# Editing a minibinder against an anti-sigma factor antagonist

How does a small protein grip a surface that is both oily and charged? The target, an anti-sigma factor antagonist from Desulfobacterales, offers a largely helical site where leucines and phenylalanines lie beside arginines and lysines. A binder must cover the hydrocarbon while leaving the charges access to water or a partner.

Target sequence: MELSKKDVDGTVVVSVRGKLDTVAASEFEKYIVEQVDKSENSLIVNMSELIYIASAGLRAVLAATKKLREKQKDILLVGLQKTVKDVFKIAGFLSFCKVFDTEESALEQI

Starting binder, 70 residues: NSKLEKGVEIMAKVYEKYGYKDPSDELLVDLLDFFFPGAEEKDLREIAKIAKKDAKKFKKLLKKLVKKLQ

Co-folded model of the target and the binder:
Amino acid sequence: MELSKKDVDGTVVVSVRGKLDTVAASEFEKYIVEQVDKSENSLIVNMSELIYIASAGLRAVLAATKKLREKQKDILLVGLQKTVKDVFKIAGFLSFCKVFDTEESALEQI
Amino acid sequence: NSKLEKGVEIMAKVYEKYGYKDPSDELLVDLLDFFFPGAEEKDLREIAKIAKKDAKKFKKLLKKLVKKLQ
């Protein structure tokens, strides 16, 4: 699993690549929660190069969502591949997660 | 309130449709806490255990939880 981040006009965009398995989920959670704690804006997570997510990865997304909602902000997921999107759907995450095809479209909603 | 009732419907449908492919116990407890803020962890864990056995009883227990929170 590979992580990177960038700042786009005060909004952090985190990119996650590869497999977000149970072992990788701890690092991912710390990475995104740290950004949530430092920012007053919504968080964009680009998942376009993510090919797998375990339950622990979903828990990380949920933890970040809860913290963002405390400041009336959201997590915005970008580029979910079909297999990963199906995992989010099965777990009920699409009922509360905002999903976009591109970073540009997500940034327009901020 | 309508947000808690929506949470019941979401959680029940997700589990009823995909129940035997259930996420881990810890994810299920986290989701229950997210949809039903203010619920005691012991109650959420009890409900999560039933979710693995009986989807209809799961929904019934969610409705009871909402009444307790209200």

All structures and binding outcomes here are computed, and none is measured.

In the starting model, the binder's second helix supplies most of the interface. Its Leu27, Leu31, Phe34 and Phe35 meet a patch that includes the target's Leu58, Leu62, Phe93 and Phe96, while its Asp30 and Asp33 pair with the target's Arg59 and Lys66. Each candidate is compared with the parent sequence, meaning the best design so far.

## L27I

The predicted verdict on L27I is a setback. In the parent sequence, binder Leu27 rests against the target's Leu58, Arg59 and Phe93; with isoleucine, the model finds no reliable placement for the binder. Isoleucine has the same volume but branches nearer the backbone, which may suit both the helix and this surface less well.

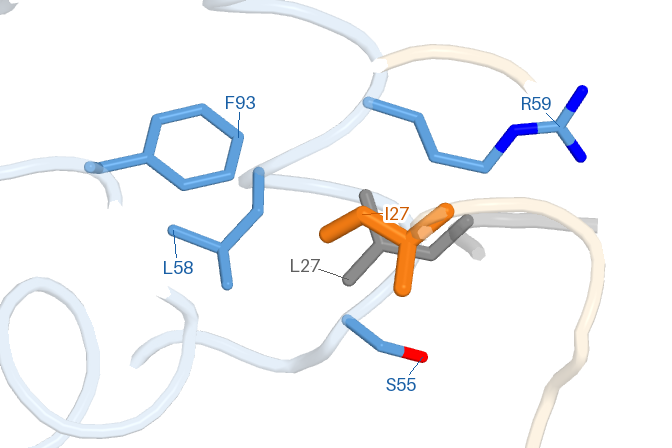
L27I near target Leu58, Arg59 and Phe93, with the old side chain gray, the new one orange and target residues blue. Dashes in these pictures mark polar contacts in a single prediction; the text counts only contacts that most of the models share.

## L27M

L27M, within the binding region, is predicted to disfavor binding. Methionine could in principle cover the same target residues as leucine, but the binder's position becomes uncertain. A flexible, unbranched chain may cost more to hold still, so being hydrophobic seems insufficient here.

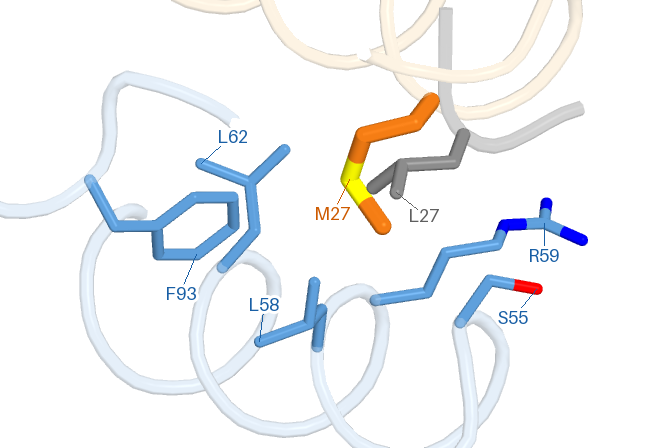
L27M beside target Leu58, Arg59, Leu62 and Phe93.

## L27A

If L27A is tested, it is expected to finish far behind the parent sequence. No dependable complex emerges. Alanine favors helices, so the likelier problem is that its methyl group cannot fill the space leucine occupies against the target's Leu58 and Phe93.

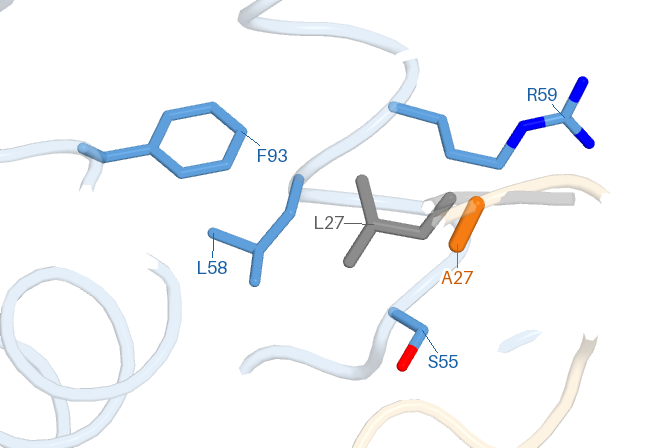
L27A laid onto the parent's pose, with target Leu58, Arg59 and Phe93.

## I10F, L27W and D33E

Here I10F, L27W and D33E together lower predicted binding sharply. In the parent, Ile10 on the binder's first helix touches target Ser95, Leu27 sits in the hydrophobic patch, and Asp33 pairs with target Lys66. The candidate has no trustworthy placement. All three side chains grow, so crowding is plausible, but no single edit can be blamed.

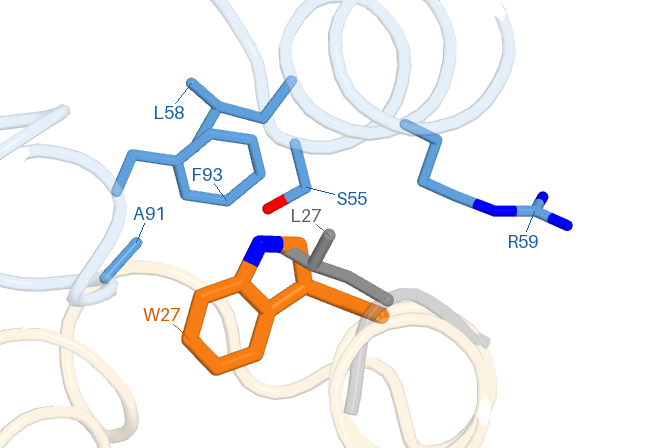
L27W laid onto the parent's pose, near target Leu58, Arg59 and Phe93.

## I10V, F34H and F35L

For the candidate carrying I10V, F34H and F35L, computed affinity falls far below the parent's. Binder Phe34 originally spans the target's Leu62, Thr65, Lys66 and Phe96, with Phe35 also against Phe96 and Ile10 against Ser95. The model now cannot settle on an arrangement. Two side chains shrink and histidine adds polarity, probably weakening hydrophobic coverage, though their effects cannot be separated.

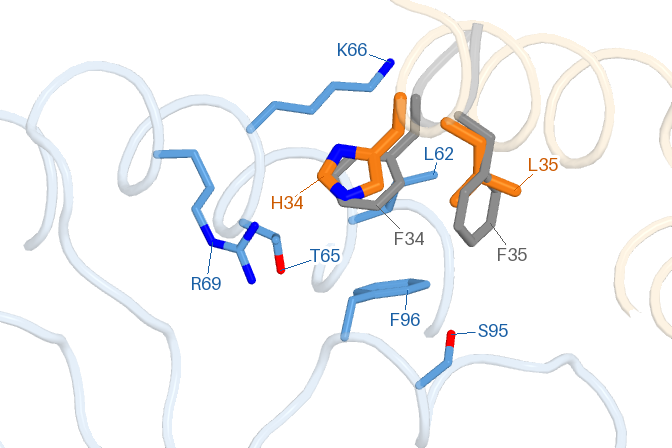
F34H and F35L with target Leu62, Thr65, Lys66 and Phe96.

## F34L

With the parent sequence as the baseline, F34L greatly lowers predicted affinity. Replacing this ring on the binder's second helix is enough by itself to leave the docking uncertain. Leucine stays hydrophobic, but presumably lacks the broad face needed to stretch from target Leu62 to Phe96.

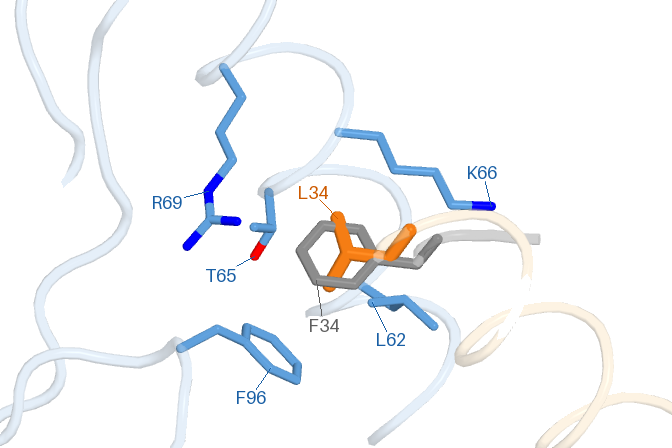
F34L among target Leu62, Thr65, Lys66, Arg69 and Phe96.

## S24A

In summary, S24A is predicted to be a neutral change. Ser24, in the loop before the binder's second helix, only grazes target Ser55, and alanine makes no lasting contact. The hydroxyl apparently contributes little in this background, and the parent is retained.

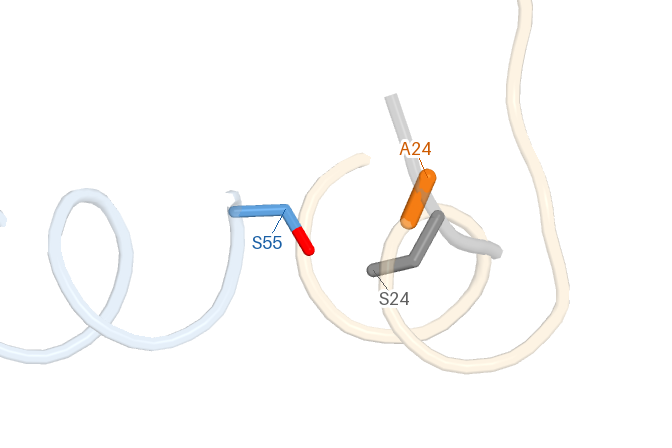
S24A near target Ser55.

## D30Y

Within the binding region, D30Y strongly disfavors binding in the prediction. Binder Asp30 forms a salt bridge with target Arg59, whereas the tyrosine candidate yields no credible complex. The likely cost is the lost negative charge, perhaps compounded by a bulky ring.

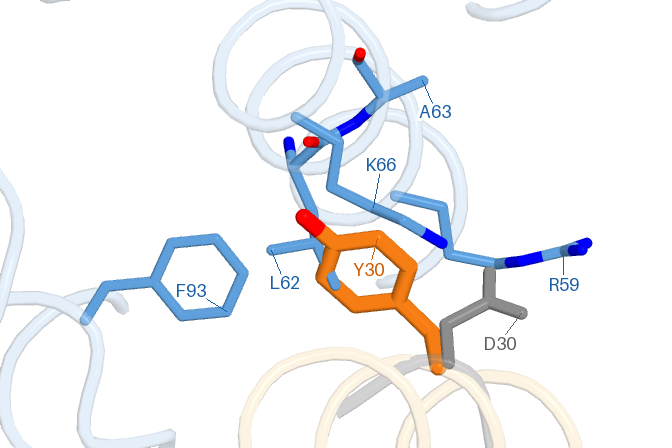
D30Y laid onto the parent's pose, near target Arg59, Leu62 and Lys66.

## L27V

If L27V is tested, the model says it should trail the parent sequence. Leucine's fit against the target's Leu58, Arg59 and Phe93 again gives way to an uncertain placement. Valine is shorter and branches early, like isoleucine. Taken together, the single edits suggest that both length and shape matter here. The starting design remains the parent.

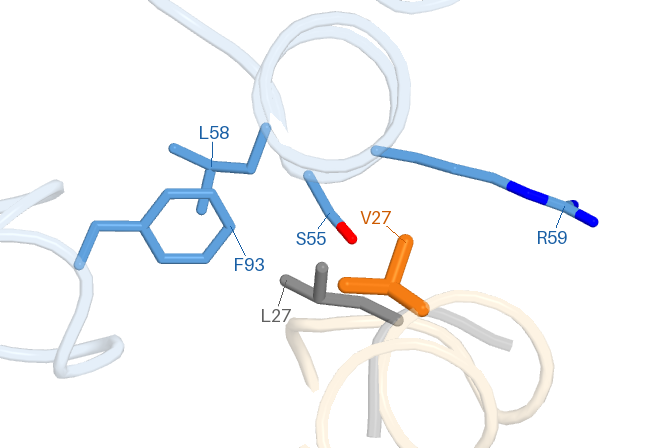
L27V beside target Leu58, Arg59 and Phe93.

## D22H

Here D22H raises predicted binding. Asp22, in the binder's loop, has no persistent target contact, but histidine lies against target Ile90. A largely uncharged ring is plausibly a better neighbor for that hydrocarbon than a carboxylate. This candidate becomes the parent sequence.

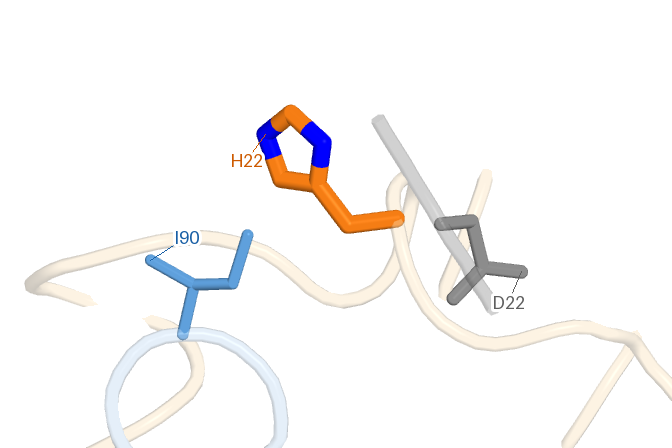
D22H next to target Ile90.

## P23L

With P23L on the binder, modelled affinity increases relative to the parent. Both proline and leucine at this loop position touch target Ala91, so the visible changes lie nearby. Binder His22 gains a hydrogen bond to the backbone of target Ile90, and binder Ser24 gains one to target Ser55, while binder Leu27 loses a contact with that serine. Removing proline's backbone constraint may let the loop settle more comfortably. P23L is carried forward.

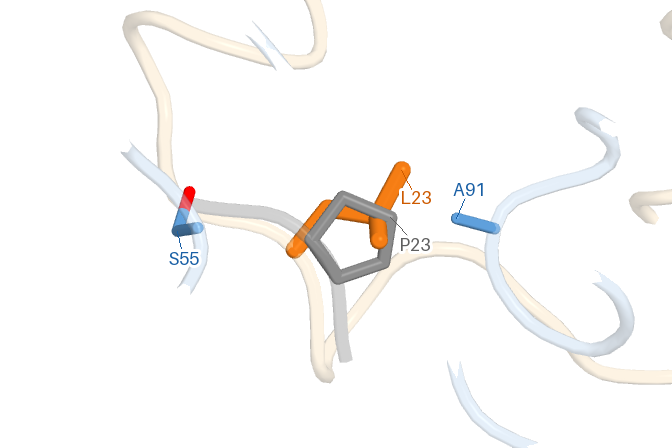
P23L with target Ser55 and Ala91.

## F34L with His22 and Leu23

Against the updated parent, F34L lowers computed affinity by a large margin. In this background, binder Phe34 also reaches target Arg69. Leucine keeps the target's Leu62, Thr65, Lys66 and Phe96 but loses Arg69, and a new backbone-mediated hydrogen bond between binder Asp30 and target Lys66 does not compensate. Touching mostly the same residues need not mean covering them equally well, which could explain both F34L results.

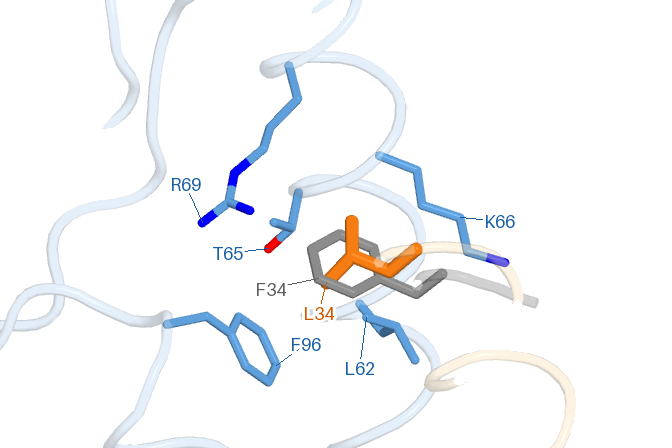
F34L amid target Leu62, Thr65, Lys66, Arg69 and Phe96.

## L23Y, E26K and L27E

Taken together, L23Y, E26K and L27E are a major predicted setback. The parent's Leu23 touches target Ala91, its Glu26 lies along target Arg59, and its Leu27 covers target Leu58 and Phe93. No convincing placement survives. Lysine could repel Arg59, glutamate could bury a charge, and tyrosine could crowd the loop, but this candidate cannot distinguish these explanations.

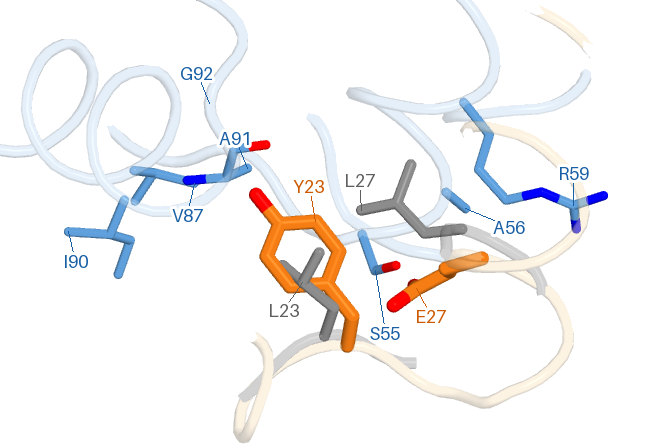
L27E and L23Y laid onto the parent's pose, near target Arg59, Ile90 and Ala91.

## F35M

F35M, at the binding surface, is expected to disfavor binding. Phe35 on the binder's second helix rests against target Phe96, which methionine only brushes. Binder Leu31 also loses contact with target Leu62 and Phe93, suggesting that the ring helps seat its neighbors. The parent stays unchanged.

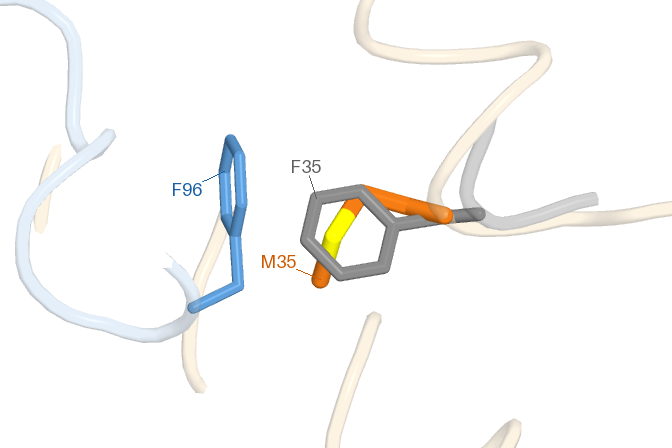
F35M beside target Phe96.

## Y15D, S24D and K56E

If Y15D, S24D and K56E are tested together, they are predicted to come out ahead of the parent sequence. Binder positions 15 and 56, on the first and fourth helices, have no stable target contact before or after. Asp24 still touches target Ser55 but lacks serine's hydrogen bond, and binder His22 loses its hold on target Ile90.

These contacts do not explain the gain. All three edits make the binder more negative, which might suit the site's positive charges, but none can be credited individually. All are carried forward.

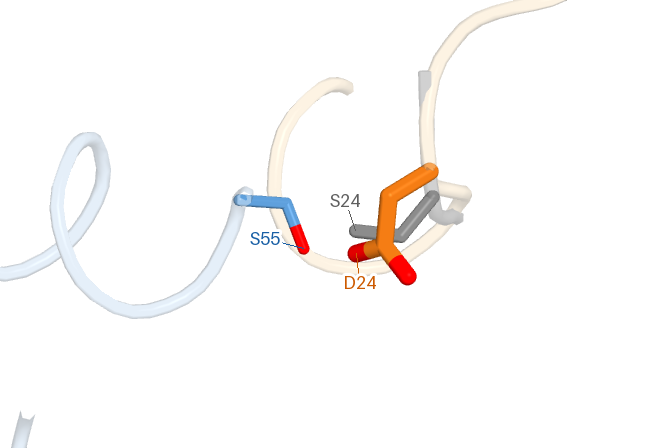
S24D near target Ser55.

## D30V

Here D30V lowers predicted binding steeply. The salt bridge from binder Asp30 to target Arg59 disappears, and the binder docks differently, with Val30 against the target's Tyr52, Ile53, Ala54 and Ser55. Since a small hydrophobic residue and a large aromatic one both fare badly, the charge pair probably helps orient the binder. Asp30 stays.

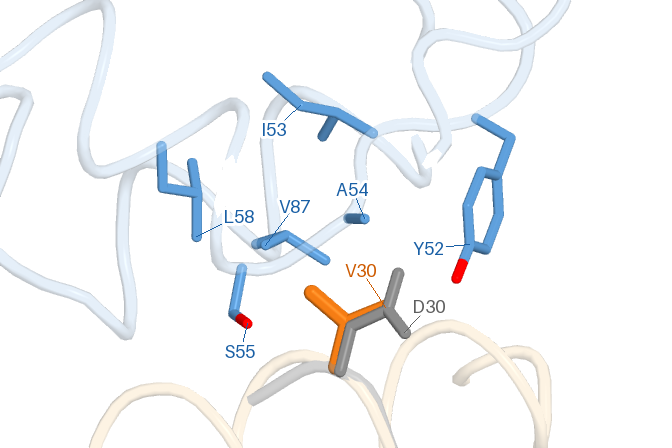
D30V with the old binder laid onto the new pose, near target Tyr52, Ile53, Ala54 and Ser55.

## A12I

For the A12I candidate, predicted affinity rises above the parent's. Neither alanine nor isoleucine at this position on the binder's first helix keeps contact with the target, so the interface offers no explanation. Better packing within the binder is one possibility. The edit is kept.

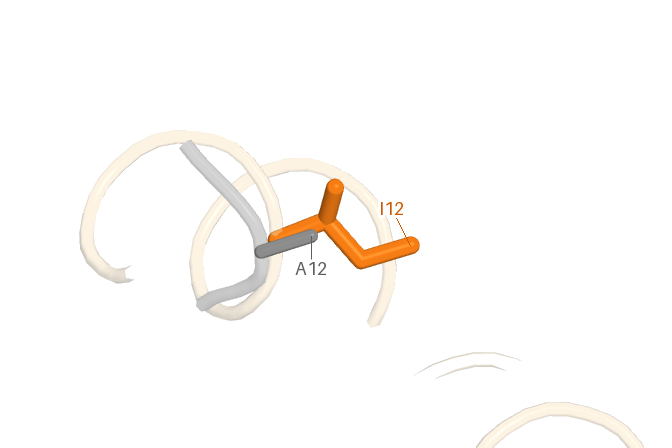
A12I, with no target residue close enough to be drawn.

## The resulting design

The best design overall carries A12I, Y15D, D22H, P23L, S24D and K56E. It is predicted to bind far better than the start, and its interface is modelled with confidence.

Final sequence: NSKLEKGVEIMIKVDEKYGYKHLDDELLVDLLDFFFPGAEEKDLREIAKIAKKDAEKFKKLLKKLVKKLQ

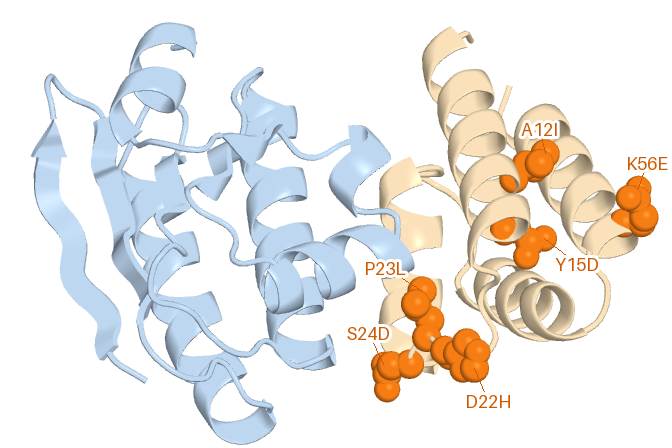
The whole final complex, with the target pale blue, the binder pale orange and side chains that differ from the start as orange spheres.

## What this target wants from a binder

The predictions favor a helix with closely fitted hydrophobic side chains. Binder position 27 prefers leucine against target Leu58, Arg59 and Phe93. Position 34 prefers phenylalanine across target Leu62, Thr65, Lys66, Arg69 and Phe96, and position 35 prefers another against Phe96. Binder Leu31 completes this surface, though it is never edited.

Acidic side chains border it. The computed evidence is strongest for binder Asp30 opposite target Arg59. Binder Asp33 pairs with target Lys66 and binder Glu26 lies along Arg59, but neither is edited alone.

The modelled gains come from the loop and from positions away from the target. Leucine is favored over proline at binder position 23, beside target Ala91, and isoleucine over alanine at 12. Histidine helps at 22 when introduced, although its contact does not persist, and the acidic edits at 15, 24 and 56 are supported only as a group. The predictions argue against shrinking or reshaping Leu27, giving up either phenylalanine ring, or removing the charge at Asp30.